An arginine stands out at this site on the tRNA-specific adenosine deaminase of a Porticoccaceae bacterium, offering a binder both a positive charge and a long side chain to lie against. The starting design was a helical minibinder of 85 residues. All structures and outcomes described here were computed predictions, untested by experiment.

Target sequence: MTNLNGNPLFMERAIELAEIARDIGEVPVGSVVVKENEIIGEGYNSCIRLSDPSAHAEMIALKNAAKFQRNYRLVDCDLYVTIEPCLMCYGAMIHARIKNLFFGADEPKAGVVKSNPILIDKINLNHKIKFSGGMMRERCACLMQKFFHARRKTKTMF

Starting binder: DIKEEIEEYIEDIEKYLKNKDLKGVLKFYEKLAKFFKKEGMDEEYEVFDIFLKKLKKKKISDEEKLKRVKRIISQAKFALKRLLQ

The predicted pose of the binder on its target:
Amino acid sequence: MTNLNGNPLFMERAIELAEIARDIGEVPVGSVVVKENEIIGEGYNSCIRLSDPSAHAEMIALKNAAKFQRNYRLVDCDLYVTIEPCLMCYGAMIHARIKNLFFGADEPKAGVVKSNPILIDKINLNHKIKFSGGMMRERCACLMQKFFHARRKTKTMF
Amino acid sequence: DIKEEIEEYIEDIEKYLKNKDLKGVLKFYEKLAKFFKKEGMDEEYEVFDIFLKKLKKKKISDEEKLKRVKRIISQAKFALKRLLQ
Repeated sequence: MTNLNGNPLFMERAIELAEIARDIGEVPVGSVVVKENEIIGEGYNSCIRLSDPSAHAEMIALKNAAKFQRNYRLVDCDLYVTIEPCLMCYGAMIHARIKNLFFGADEPKAGVVKSNPILIDKINLNHKIKFSGGMMRERCACLMQKFFHARRKTKTMF
Repeated sequence: DIKEEIEEYIEDIEKYLKNKDLKGVLKFYEKLAKFFKKEGMDEEYEVFDIFLKKLKKKKISDEEKLKRVKRIISQAKFALKRLLQ
């Protein structure tokens, strides 16, 4: 059994990025890519602003880290994200060769690492990502819960 | 000199992150937004513009507004440092 030790300072930064997303009307998800204890890419959800369904925090962080490294392969990099990644973002992390994944809150419907692992368990991927969830879970979950609660009040009131 | 101007903005960011006067911090915020627009940093400007418009509509305390504005200003420091490198 592998025991991963993430650095909470990087999750703190991911949470700050999630709060920026919230403050500009986006789903409050933030992410950072770290190499050798330095942040080399940052991202927050920008799907609405960019009119881009793939503009998740993880995707933006991966793109920025790849530009910084001048290489789409992010070997020996860790990714921190405030919520459990979906299938799209997990696939991008595989292509990028991310070493370790740290996430905050679970995503029961769309999360594919802890919540719905059967899809990635059945596929023989040529890379494996070690992961640990629950880092600052309560803060990460609270951002999401508050955001969607406010949306229900404005869009789904009958 | 653009590098010298950027270094001054980074110093000013550090100063305003300690400032407790919302009106003064918002004045600096708008000055920084104008700099981003002038220098063709369109994405940074867009985020600053969207944030300010949404902040003005929020019914939250001046203390909470200050915290949120400072978070956006602090993020801009990274963009400015990239221009120096």

Binder helix 3 met that arginine, target Arg49, through Glu46, Val47 and Ile50, and also lay against target Asp23, Ile24 and Gly25. Binder helix 4 ran along the target helix carrying Arg13, Glu19, Ile20 and Asp23. Each variant introduced replacements into the current lead, initially the starting binder.

## Variant 1: p.Arg68Lys

Lysine replaced binder Arg68, which formed a salt bridge from helix 4 to target Asp23, close to the like charge of target Arg22. The result was a large predicted loss, with no reliable placement of the binder. Charge alone was apparently insufficient, perhaps because lysine lacks arginine's reach and broad hydrogen-bonding group.

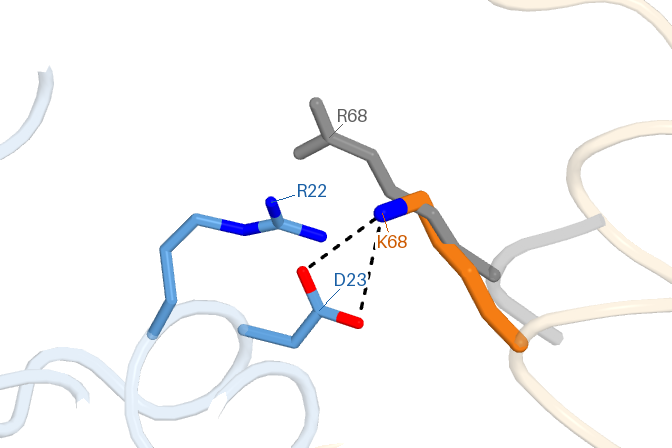
The p.Arg68Lys replacement, with the old side chain in gray, the new one in orange, and target Arg22 and Asp23 in blue. Dashes in these pictures mark polar contacts in a single prediction; the text follows the consensus of the predictions, so the two can differ.

## Variant 2: p.Phe51Arg

On helix 3, binder Phe51 rested against target Asp23 and Ile24 and was changed to arginine. Predicted affinity fell sharply, and the binding arrangement became uncertain. A possible pairing with Asp23 seemingly could not compensate for losing a nonpolar ring beside Ile24.

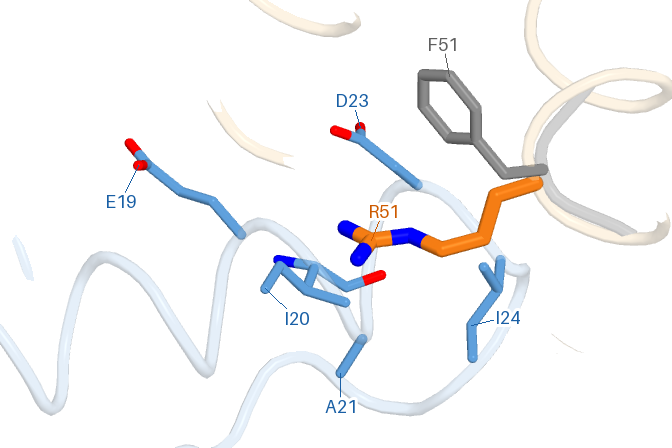
The p.Phe51Arg variant laid onto the earlier pose, with target Glu19, Ile20, Asp23 and Ile24.

## Variant 3: p.Glu43Gln

Binder Glu43 on helix 3, which only grazed target Arg49, became glutamine. The predicted effect was negative, and no dependable complex emerged. Because glutamine is similar in size but neutral, lost attraction to Arg49 was a plausible cause.

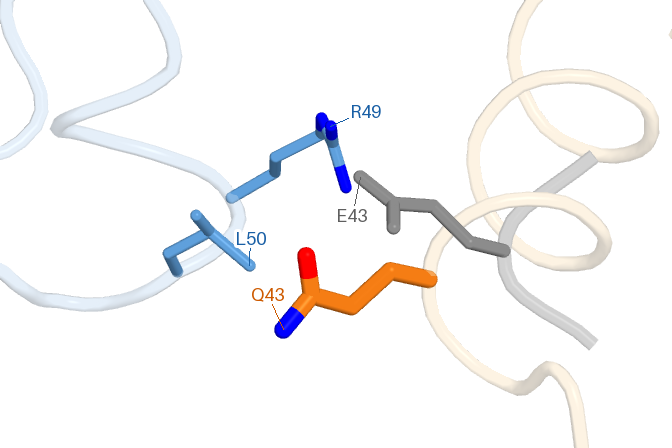
The p.Glu43Gln replacement near target Arg49 and Leu50.

## Variant 4: p.Ile72Ala

Alanine replaced binder Ile72, a helix 4 residue touching target Ile20. This was predicted to weaken binding greatly. The binder's position was left unresolved, but a lone methyl group probably provided too little nonpolar bulk, either at the interface or within the binder.

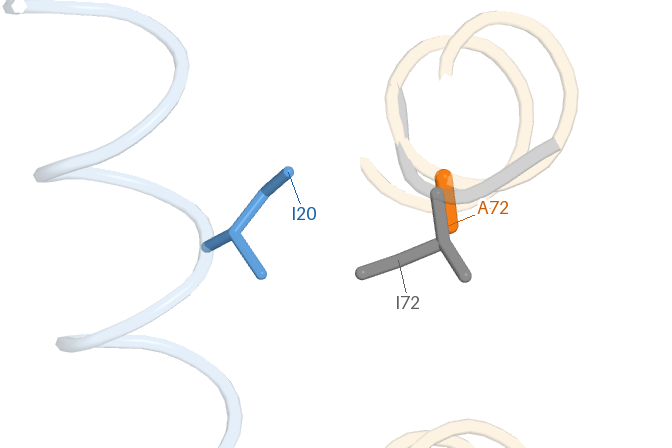
The p.Ile72Ala variant superimposed on the earlier pose beside target Ile20.

## Variant 5: p.Val47Met + p.Phe78Met

Methionine replaced both binder Val47, which met target Arg49 from helix 3, and binder Phe78, which met target Arg13 from helix 4. The pair was expected to hurt binding. New contacts could not be assigned reliably. Flexible chains may have fitted less well than the branched and aromatic originals, although neither replacement was tested alone.

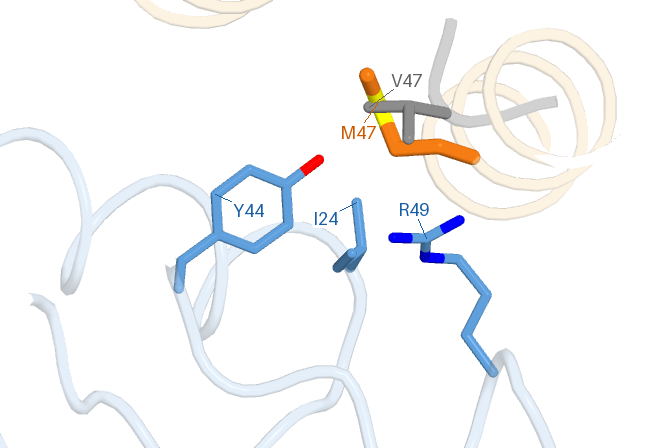
The p.Val47Met replacement with target Ile24, Tyr44 and Arg49.

## Variant 6: p.Arg68Trp

Binder Arg68, the salt-bridge partner of target Asp23, was next changed to tryptophan. The predicted effect was strongly negative, leaving no trustworthy bound structure. Together with the lysine result, this suggested that the position needed both the charge and the shape of arginine.

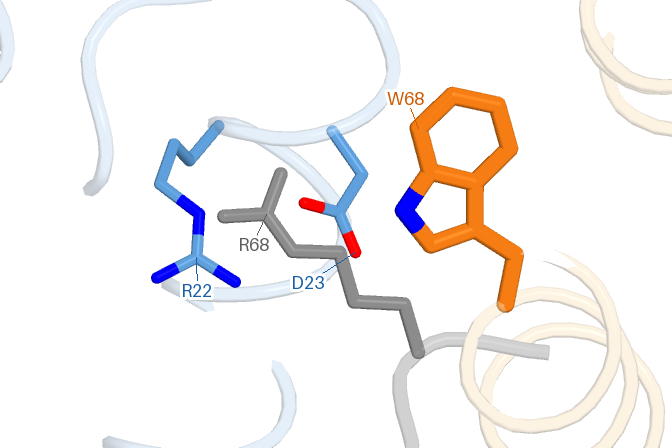
The p.Arg68Trp replacement beside target Arg22 and Asp23.

## Variant 7: p.Arg71Lys

Lysine replaced binder Arg71 on helix 4, which lay against target Glu16, Glu19 and Ile20 and formed salt bridges with Glu19 and Asp23. Predicted affinity fell, so the starting binder remained the current lead. Lys71 kept the bridge to Glu19 but lost that to Asp23, while binder Phe78 gained contact with target Glu42. Arginine's forked tip was probably better able to span the acidic pair.

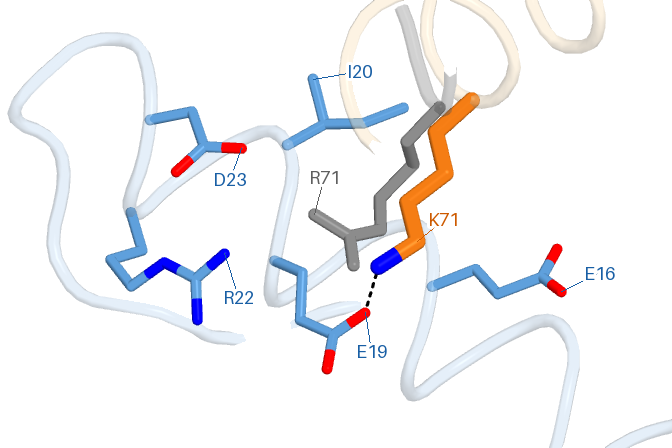
The p.Arg71Lys replacement among target Glu16, Glu19, Ile20, Arg22 and Asp23.

## Variant 8: p.Leu83Gln

Near the end of helix 4, binder Leu83 had no persistent target contact and became glutamine. A large predicted gain followed, and this variant became the current lead.

Gln83 also lacked a steady partner, but contacts shifted elsewhere. Binder Ser74 gained a hydrogen bond to target Arg13, while binder Gln75 lost its own and reached target Leu17. Binder Phe78 met target Ile39, and binder Ile72 left target Ile20. The polar residue may have changed how helix 4 settled, although no direct contact explained the gain.

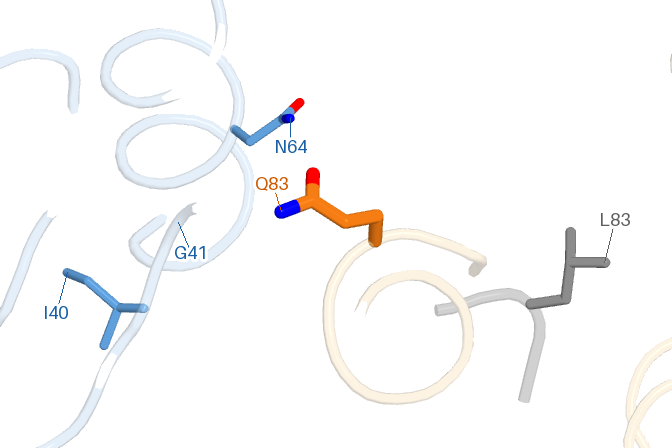
The p.Leu83Gln replacement, with the old binder laid onto the new pose near target Ile40, Gly41 and Asn64.

## Variant 9: p.Glu43Asp + p.Arg82His

In the current lead, binder Glu43 formed a salt bridge with target Arg49, while binder Arg82 on helix 4 paired with target Glu38 and touched Phe68. Replacing them with aspartate and histidine, respectively, was predicted to strengthen binding, and both were carried forward. Asp43 kept its salt bridge, whereas His82 retained only the Phe68 contact. A shorter acid or a ring beside Phe68 might have fitted better, but their contributions could not be separated.

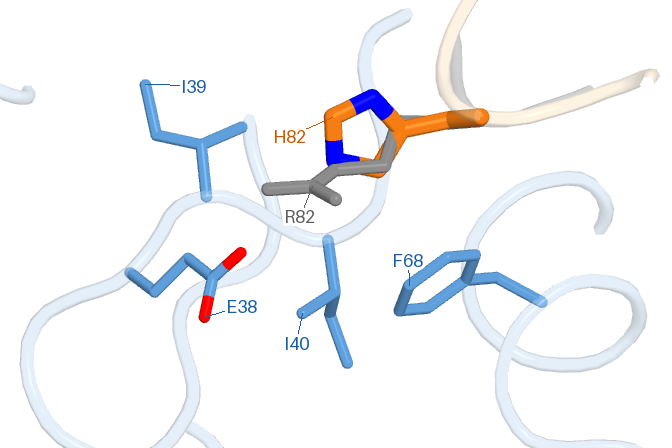
The p.Arg82His replacement with target Glu38, Ile39, Ile40 and Phe68.

## Variant 10: p.Lys54Arg

Arginine replaced binder Lys54, which touched target Ile24 and Gly25 from helix 3. Predicted affinity was essentially unchanged, and lysine was retained. Arg54 stayed against Ile24 and hydrogen-bonded to the backbone of target Asp23 but left Gly25, apparently an even trade.

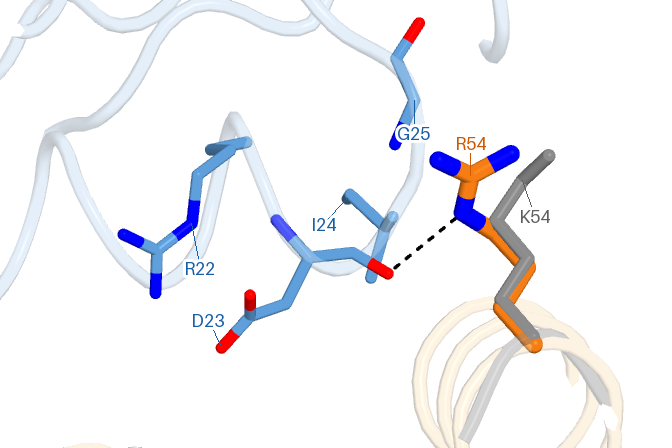
The p.Lys54Arg replacement beside target Arg22, Asp23, Ile24 and Gly25.

## Variant 11: p.Phe78Tyr

Binder Phe78, by now lying along the target strand from Ile39 to Glu42, became tyrosine. The outcome was a predicted loss. Tyr78 hydrogen-bonded to the Ile39 backbone but no longer covered target Ile40 and Gly41, and a backbone hydrogen bond between binder Ser74 and target Arg13 disappeared. Accommodating the hydroxyl probably displaced the ring from part of the strand.

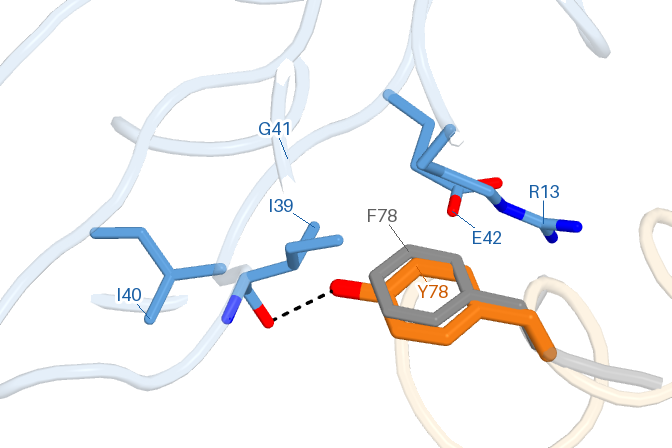
The p.Phe78Tyr replacement with target Arg13 and Ile39 through Glu42.

## Variant 12: p.Asp43Trp + p.Gln83Tyr

Tryptophan replaced binder Asp43, which paired with target Arg49, and tyrosine replaced binder Gln83, which just brushed target Asn64. Together they were expected to hurt binding severely.

Trp43 touched target Leu50 without a salt bridge, and Tyr83 met Asn64 and hydrogen-bonded to the backbone of target Glu42. Binder Phe78 lost target Ile40 and Gly41, and binder Ser74 lost its backbone hydrogen bond with target Arg13. The missing charge, a disturbed helix 4, or both could have been responsible.

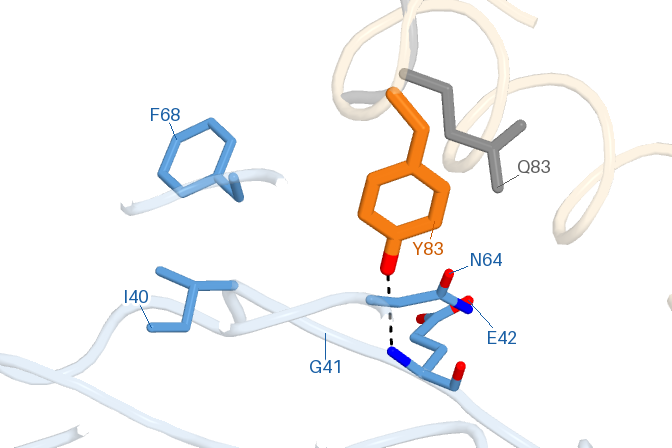
The p.Gln83Tyr replacement near target Ile40, Gly41, Glu42, Asn64 and Phe68.

## Variant 13: p.Gln75His

Binder Gln75 on helix 4, nestled against target Leu17, Ile20 and Tyr44, was changed to histidine. The predicted effect was neutral, and the current lead stood. His75 preserved those contacts and added a hydrogen bond to target Glu42, suggesting that filling this space mattered more than the extra bond.

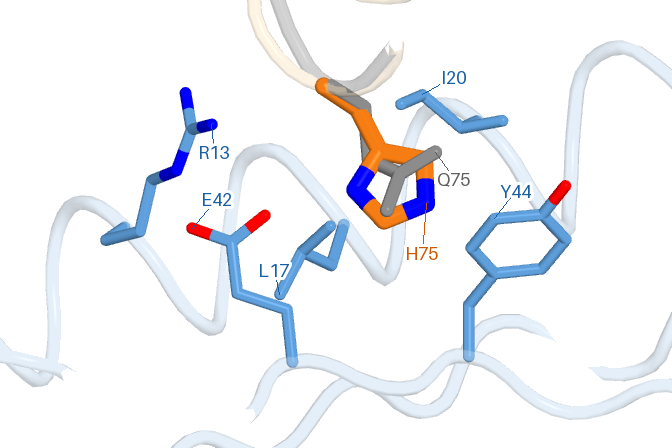
The p.Gln75His replacement among target Arg13, Leu17, Ile20, Glu42 and Tyr44.

## Variant 14: p.Glu39Lys

Lysine reversed the charge of binder Glu39, a helix 2 residue with no lasting target contact. Predicted affinity held about level, and the replacement was not kept. Lys39 likewise found no partner, probably lying too far from the target to matter.

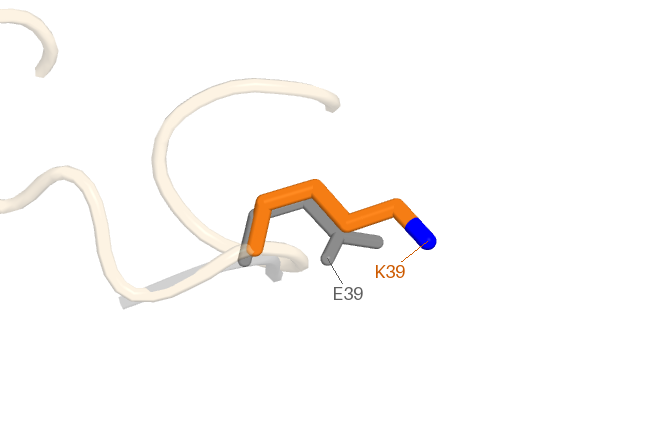
The p.Glu39Lys replacement, with no target residue near enough to be drawn.

## Variant 15: p.Gln83Lys + p.Gln85Met

Binder Gln83 and the terminal Gln85, which lightly touched target Asn64 and Phe68 respectively, became lysine and methionine. Neither a gain nor a loss was predicted, and the pair was not adopted. Neither new side chain held a target contact, although binder Leu84 now met target Asn64 and Lys67. This end of the binder seemed to tolerate flexible side chains.

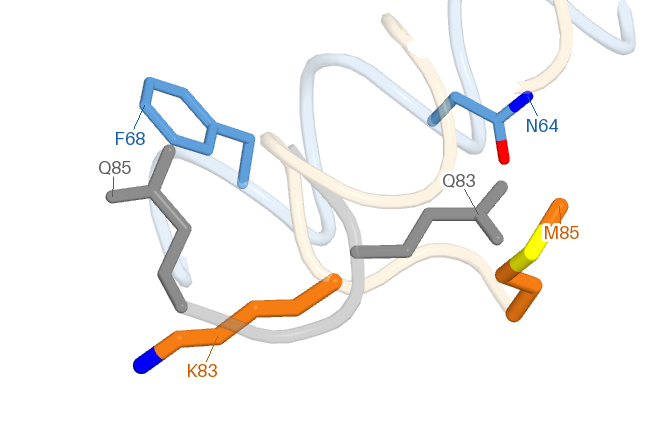
The p.Gln83Lys + p.Gln85Met replacements near target Asn64 and Phe68.

## Final design and site preferences

The best design was variant 9, carrying p.Glu43Asp + p.Arg82His + p.Leu83Gln. It showed a large predicted gain over the start and a confidently modelled interface.

Final binder: DIKEEIEEYIEDIEKYLKNKDLKGVLKFYEKLAKFFKKEGMDDEYEVFDIFLKKLKKKKISDEEKLKRVKRIISQAKFALKHQLQ

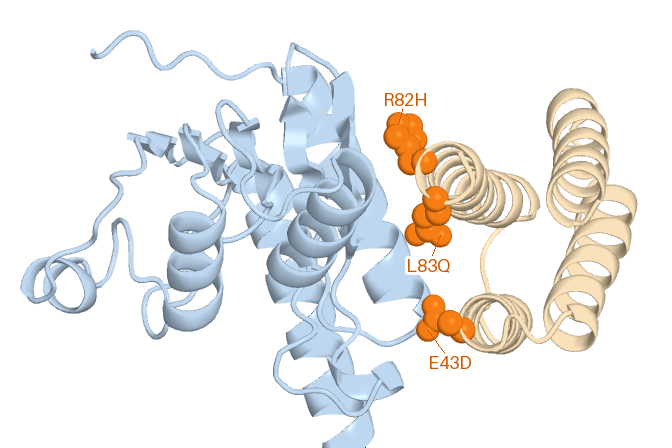
The whole final complex, with the target in pale blue, the binder in pale orange and side chains that differ from the start as orange spheres.

On binder helix 3, the predictions favored acidic residues at 43 and 46 facing target Arg49, with nonpolar Val47, Ile50 and Phe51 covering the surface around target Arg49 and Ile24. Either lysine or arginine served at binder position 54.

On helix 4, they favored arginine at 68 and 71 for the acidic patch of target Glu19 and Asp23, glutamine or histidine at 75 against target Leu17, Ile20 and Tyr44, and phenylalanine at 78 along the target strand. Binder Ser74 and His82 completed the interface at target Arg13 and Phe68. A flexible polar residue was preferred to leucine at binder position 83, despite little direct contact.

The predictions disfavored removing the binder's charge at 43, placing arginine at 51, substituting even lysine at 68 or 71, adding a hydroxyl at 78 and, at least in the starting pose, shrinking Ile72. Added hydrogen bonds did not by themselves raise predicted affinity, and preserving existing packing and the salt bridges to target Asp23 and Arg49 appeared to matter more.